Changing a nanobody against a Sphingomonas DUF6916 protein

The surface this nanobody covers on its target, a DUF6916 domain-containing protein from Sphingomonas, centres on a loop that mixes hydrophobic and acidic side chains, flanked by strand residues.

Target: MTELLTSAMFTPHIGSAFSVRMHEYEDVLTLVEVGDLPHGLPSEAREPFTLLFKGASTSILFDQQILALEHPVLGVTEIMLTPCGRDSGGGCFHYEAVFN

Starting binder: QVKLEESGGGLVQAGGSLRLSCAASERTFVTYTTAWFRQAPGAEREFVAVINSNGDRIYYADSVKGRFTISRDNAKVTVYLQMNNLKREDTAVYFCAVATEEPKVIAEGTMDYWGQGTQVTVSS

Residues are numbered sequentially along each chain, without an antibody numbering scheme. The target loop includes L61, F62 and D63, with M22, Y25, Q65 and P83 on neighbouring strands. The binder's CDR3 pairs backbone to backbone with this loop, while CDR2 and part of the framework lie alongside. All structures and binding outcomes here are computed by a model, and none is measured. Each step is compared with the working design, the best so far.

Step 1. What is the verdict on K104G? Prediction: neutral, with binding about unchanged. The CDR3 lysine packs against target M22 and Q65. Glycine gives up that packing, and binder I106 loses touch with target D63, but the backbone hydrogen bonds from position 104 to target D63 and Q65 survive. The main chain appears to do the useful work here. The change is set aside.

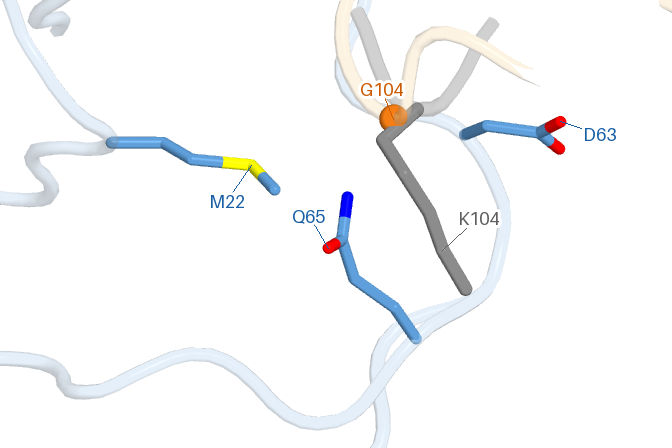
K104G beside target M22, D63 and Q65, with the old side chain gray, the new one orange and target residues blue. The close-ups each come from a single predicted structure, whose polar contacts are dashed; the text counts only contacts that most of the models share.

Step 2. Should we expect D56T to leave binding intact, or alter it? Prediction: leave it intact. Neither aspartate nor threonine at this CDR2 position makes a steady target contact, so removing the charge probably matters little. D56 stays.

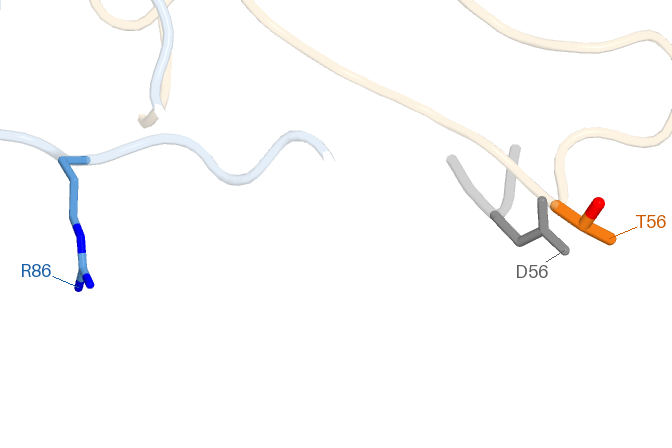
D56T, shown with target R86.

Step 3. Does the A107H variant retain less affinity than the working design? Prediction: no, about the same. The CDR3 alanine touches target Y25, and the larger histidine also reaches target S59 and I60. Meanwhile, binder framework residues E46 and F47 lose their contacts with target T58, and binder D62 leaves target F93. The gains and losses may cancel, and the change is not kept.

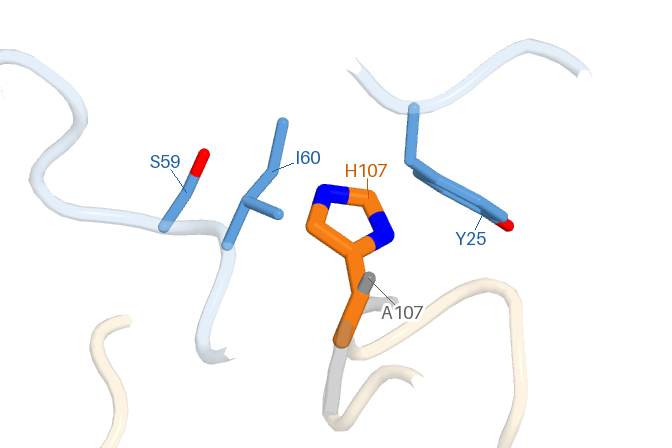
A107H with target Y25, S59 and I60.

Step 4. Is the Y59F+T110N version a better binder than the working design? Prediction: no, a poorer one. In CDR2, phenylalanine keeps the tyrosine's packing on target L61 and P83 but lacks the hydroxyl that bonds to target D63. In CDR3, asparagine keeps the threonine's packing on target Y25 and adds a hydrogen bond to it. The missing hydroxyl is a plausible cause, though neither change is tested alone. Both are dropped.

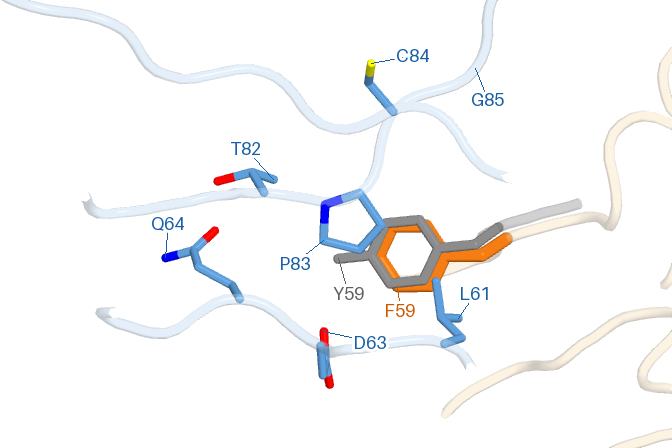
Y59F among target residues including L61, D63 and P83.

Step 5. With E101K, does the binder become less sticky toward the target? Prediction: no, about equally sticky. This CDR3 position has no steady target contact with either charge. Binder E102 is no longer close to the like charge of target D63, and some packing shifts elsewhere, without any net benefit. E101 stays.

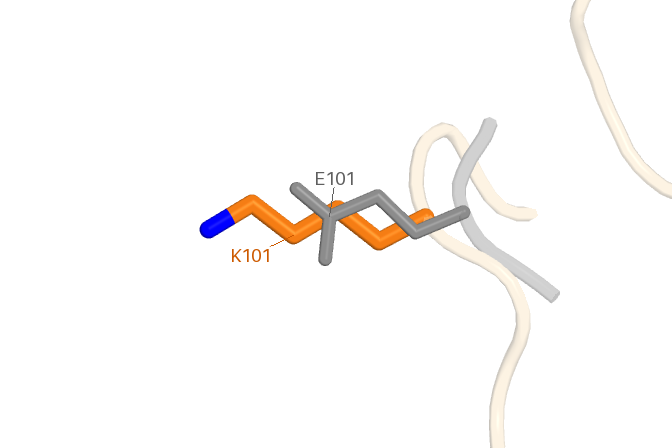
E101K, with no target residue near enough to draw.

Step 6. Does R57A+I106V show enhanced affinity over the working design? Prediction: no, diminished. Alanine removes the salt bridge from CDR2's R57 to target D63. In CDR3, the shorter valine keeps the backbone bond to target L61 but loses the isoleucine's packing on L61 and D63. Binder Y59 also loses its hydrogen bond to D63. Either change could account for the decline, and neither is kept.

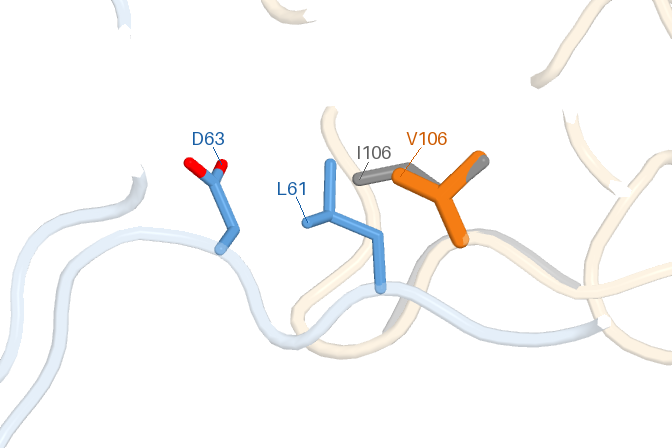
I106V beside target L61 and D63.

Step 7. What is the verdict on P103H? Prediction: neutral, with no clear shift in binding. Proline and histidine at this CDR3 position both only graze target D63, so the new ring seems to find no useful partner. As in step 5, binder E102 ends up clear of D63 to no evident advantage. P103 stays.

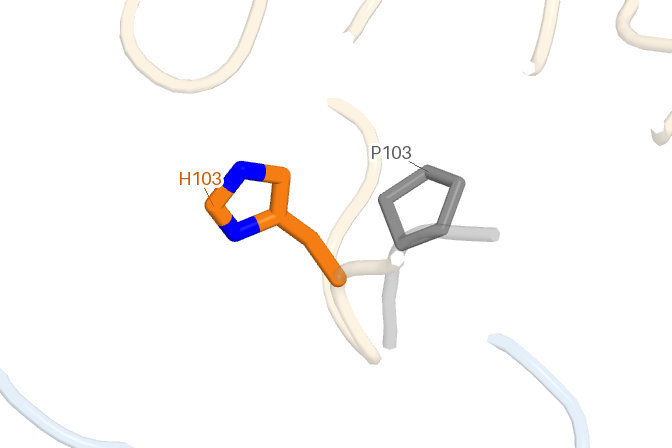
P103H, with no target residue close enough to appear.

Step 8. Should we expect K104G+A107H to leave binding intact, or alter it? Prediction: alter it, for the better. Glycine sheds the lysine's packing but keeps the backbone bonds to target D63 and Q65. Histidine extends from target Y25 to S59 and I60, with the same framework losses as in step 3. Each change alone is neutral, and the contacts do not explain why the pair does better. Perhaps glycine's flexibility helps CDR3 settle around the histidine. Both enter the working design.

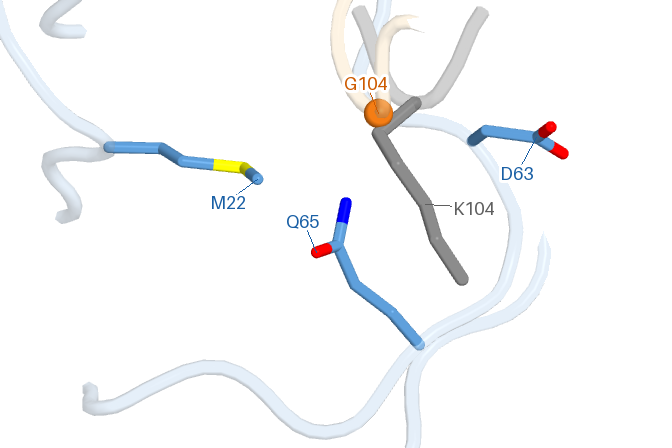
K104G with target M22, D63 and Q65.

Step 9. Does the P103I variant retain less affinity than the working design? Prediction: no, it holds more. The proline now only brushes target M22, whereas isoleucine packs against target H23 and makes a backbone hydrogen bond to it. Binder D62 and S63 lose hydrogen bonds to target H94 and G90. Replacing proline frees a backbone NH, but histidine does that too and brings no gain on the earlier design, so the fit of the branched side chain probably matters. P103I is carried forward.

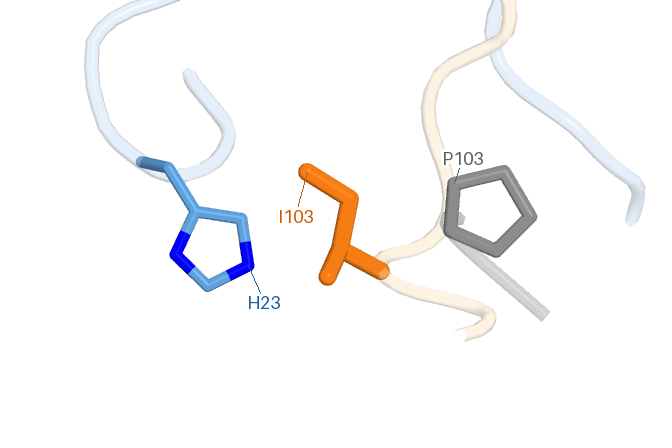
P103I next to target H23.

Step 10. Is the R57I+G104S version a better binder than the working design? Prediction: no, a much poorer one. Isoleucine hardly reaches target D63 and cannot replace the arginine's salt bridge. Serine keeps glycine's backbone bonds to target D63 and Q65, but binder I103 stops packing on target H23. The lost charge pair and a disturbed CDR3 may both contribute. The working design stands.

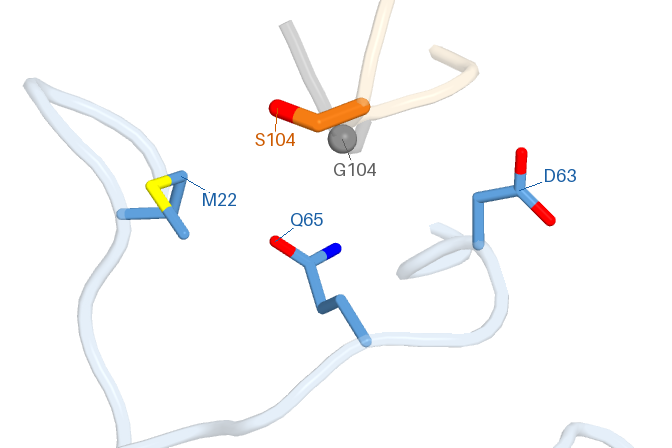
G104S near target M22, D63 and Q65.

Step 11. With R57F+G104K, does the binder become less sticky? Prediction: yes, far less sticky. Phenylalanine packs on target D63 and P83 in place of the salt bridge, and the restored lysine packs on target Q65 while keeping the backbone bonds. Binder Y59 loses its bond to D63, and binder I103 its packing on target H23. The added packing, and new framework bonds to target G85 and S88, apparently cannot compensate. Both changes are dropped.

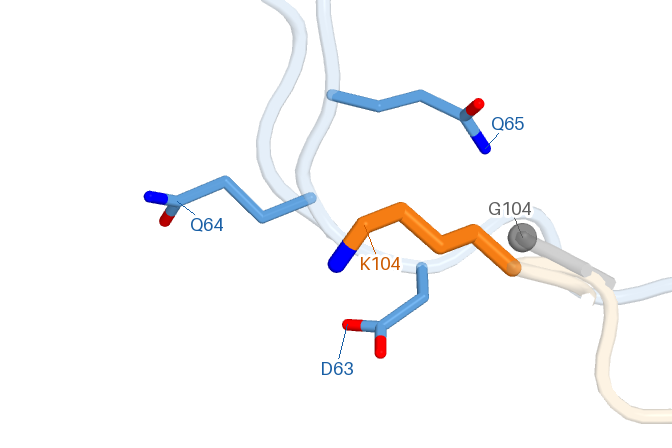
G104K alongside target D63, Q64 and Q65.

Step 12. Does G109V show enhanced affinity over the working design? Prediction: no, greatly diminished. The CDR3 glycine only skims target Y25, while valine packs against it, so the contacts do not explain the loss. Glycine can adopt backbone angles that a branched residue resists, and the loop may need that freedom, or simply the space. G109 stays.

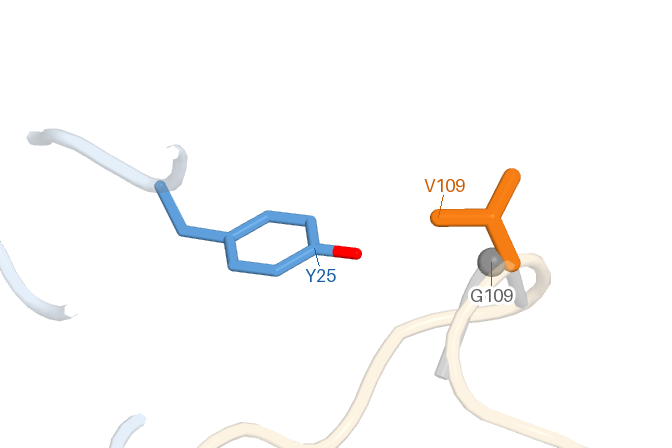
G109V beside target Y25.

Step 13. What is the verdict on Y59W+I103N? Prediction: unfavourable, with weaker binding. Tryptophan keeps a hydrogen bond to target D63 and packing on L61 and P83, trading the packing on D63 for target Q64 and T82. Asparagine keeps the backbone bond to target H23 but loses the isoleucine's packing there. That loss would fit step 9, although the bulkier tryptophan may also be responsible. Neither is kept.

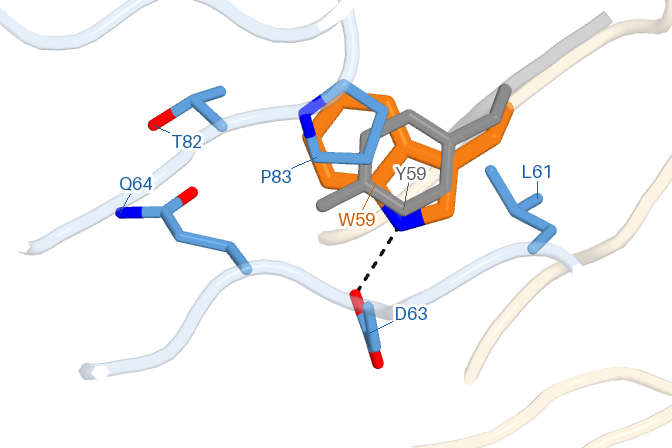
Y59W with target L61, D63, Q64, T82 and P83.

Step 14. Should we expect V50W to leave binding intact, or alter it? Prediction: alter it, for the better. At this CDR2 position, valine has only marginal contact with target L61, and tryptophan only marginal contact with target D63. Binder Y59, however, gains a hydrogen bond to the backbone of target Q64. The benefit may be indirect, with the large ring bracing its neighbours. V50W joins the working design.

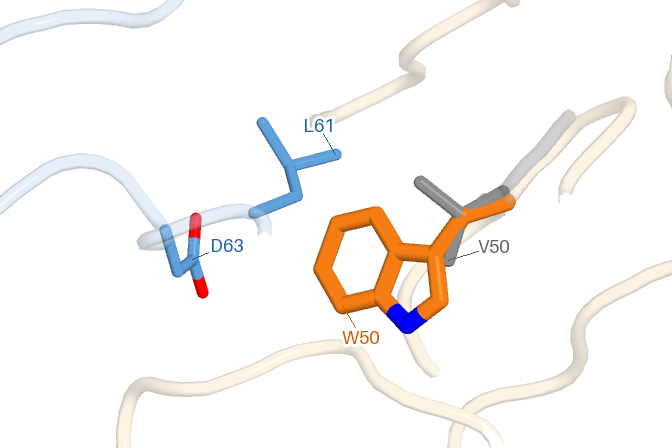
V50W near target L61 and D63.

Step 15. Does the R57M variant retain less affinity than the working design? Prediction: yes, it retains less. Methionine is long and flexible like arginine but uncharged, and it exchanges the salt bridge to target D63 for packing on target Q64. Made alone, this change is the clearest evidence that the charge pair matters. R57 stays.

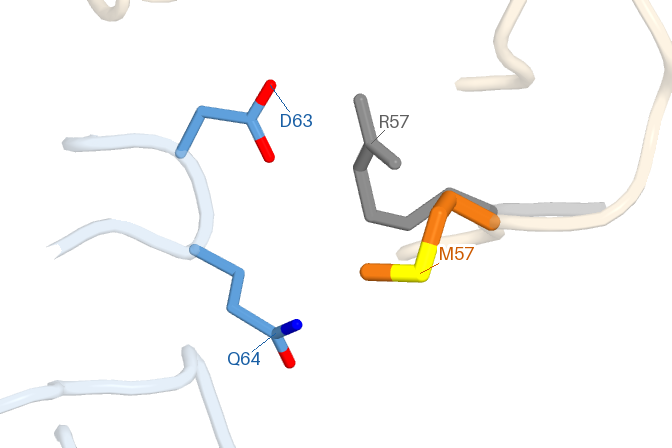
R57M with target D63 and Q64.

Step 16. Is the I106Q+T110L version a better binder than the working design? Prediction: no, a far poorer one. Beforehand, binder I106 packs on target L61 and pairs with its backbone, while binder T110 rests on target Y25. The variant cannot be placed on the target with confidence, so its contacts are unknown. A polar glutamine may suit the leucine badly, or the larger residue at 110 may crowd the tyrosine. Both changes are dropped.

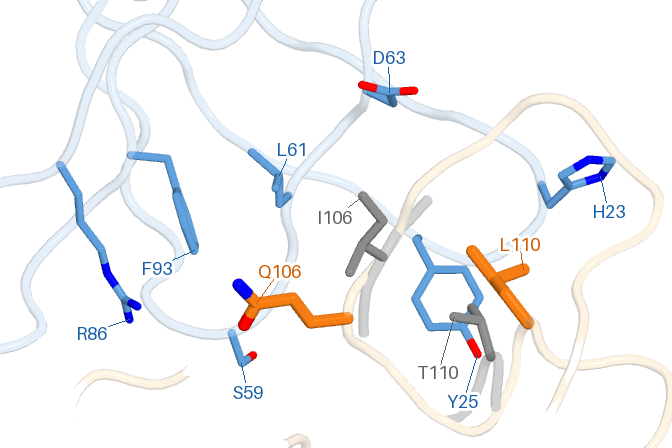
I106Q+T110L with target residues including Y25, L61 and D63.

Step 17. With R57E+I103L, does the binder become less sticky? Prediction: yes, much less sticky. Glutamate replaces the salt-bridge partner of target D63 with a like charge and makes no steady contact. Leucine keeps the backbone bond to target H23 but not the packing, which suggests that shape matters at 103 as well as hydrophobicity. The charge reversal is a likely cause, though its share cannot be separated. Neither change is kept.

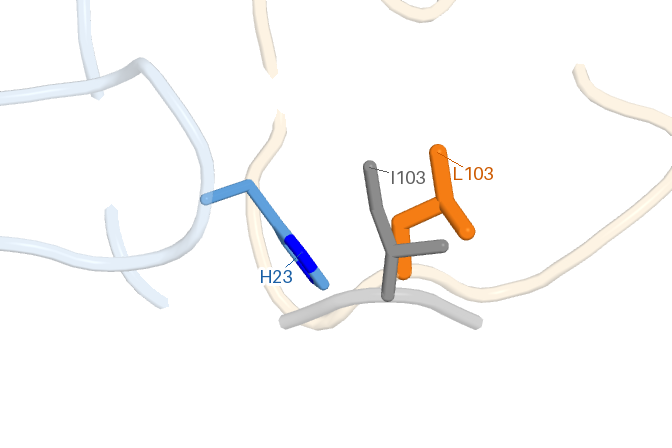
I103L beside target H23.

The best design overall is the one from step 14, carrying V50W+P103I+K104G+A107H. It is predicted to bind far better than the start, and its interface is modelled with confidence.

Final binder: QVKLEESGGGLVQAGGSLRLSCAASERTFVTYTTAWFRQAPGAEREFVAWINSNGDRIYYADSVKGRFTISRDNAKVTVYLQMNNLKREDTAVYFCAVATEEIGVIHEGTMDYWGQGTQVTVSS

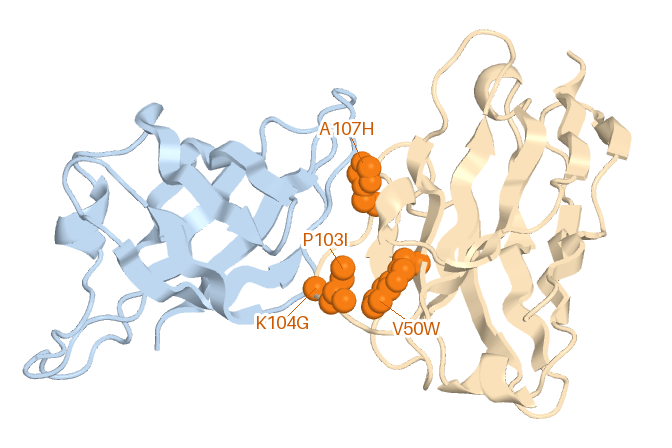
The final complex, with the target pale blue, the binder pale orange and side chains that differ from the start as orange spheres.

The predictions favour a binder that gives target D63 several partners: a salt bridge from arginine at 57, a hydrogen bond from tyrosine at 59 and backbone pairing from position 104. Tryptophan at 50 helps, perhaps by supporting that tyrosine.

Along CDR3, they favour isoleucine at 103 against target H23, and glycine at 104 together with histidine at 107, which reaches target Y25, S59 and I60. The best design also keeps hydrophobic V105 against target M22, Y25 and F62, though that position is never varied, along with I106 on target L61 and T110 on target Y25. Binder positions 56 and 101 tolerate the changes tried.

The clearest things to avoid are losing the positive charge at 57 and replacing the glycine at 109 with a bulky residue like valine. Shortening I106 or making it polar, and removing the hydroxyl of Y59, are also suspect, though tested only alongside other changes. On this target, extra packing alone does not ensure better predicted binding.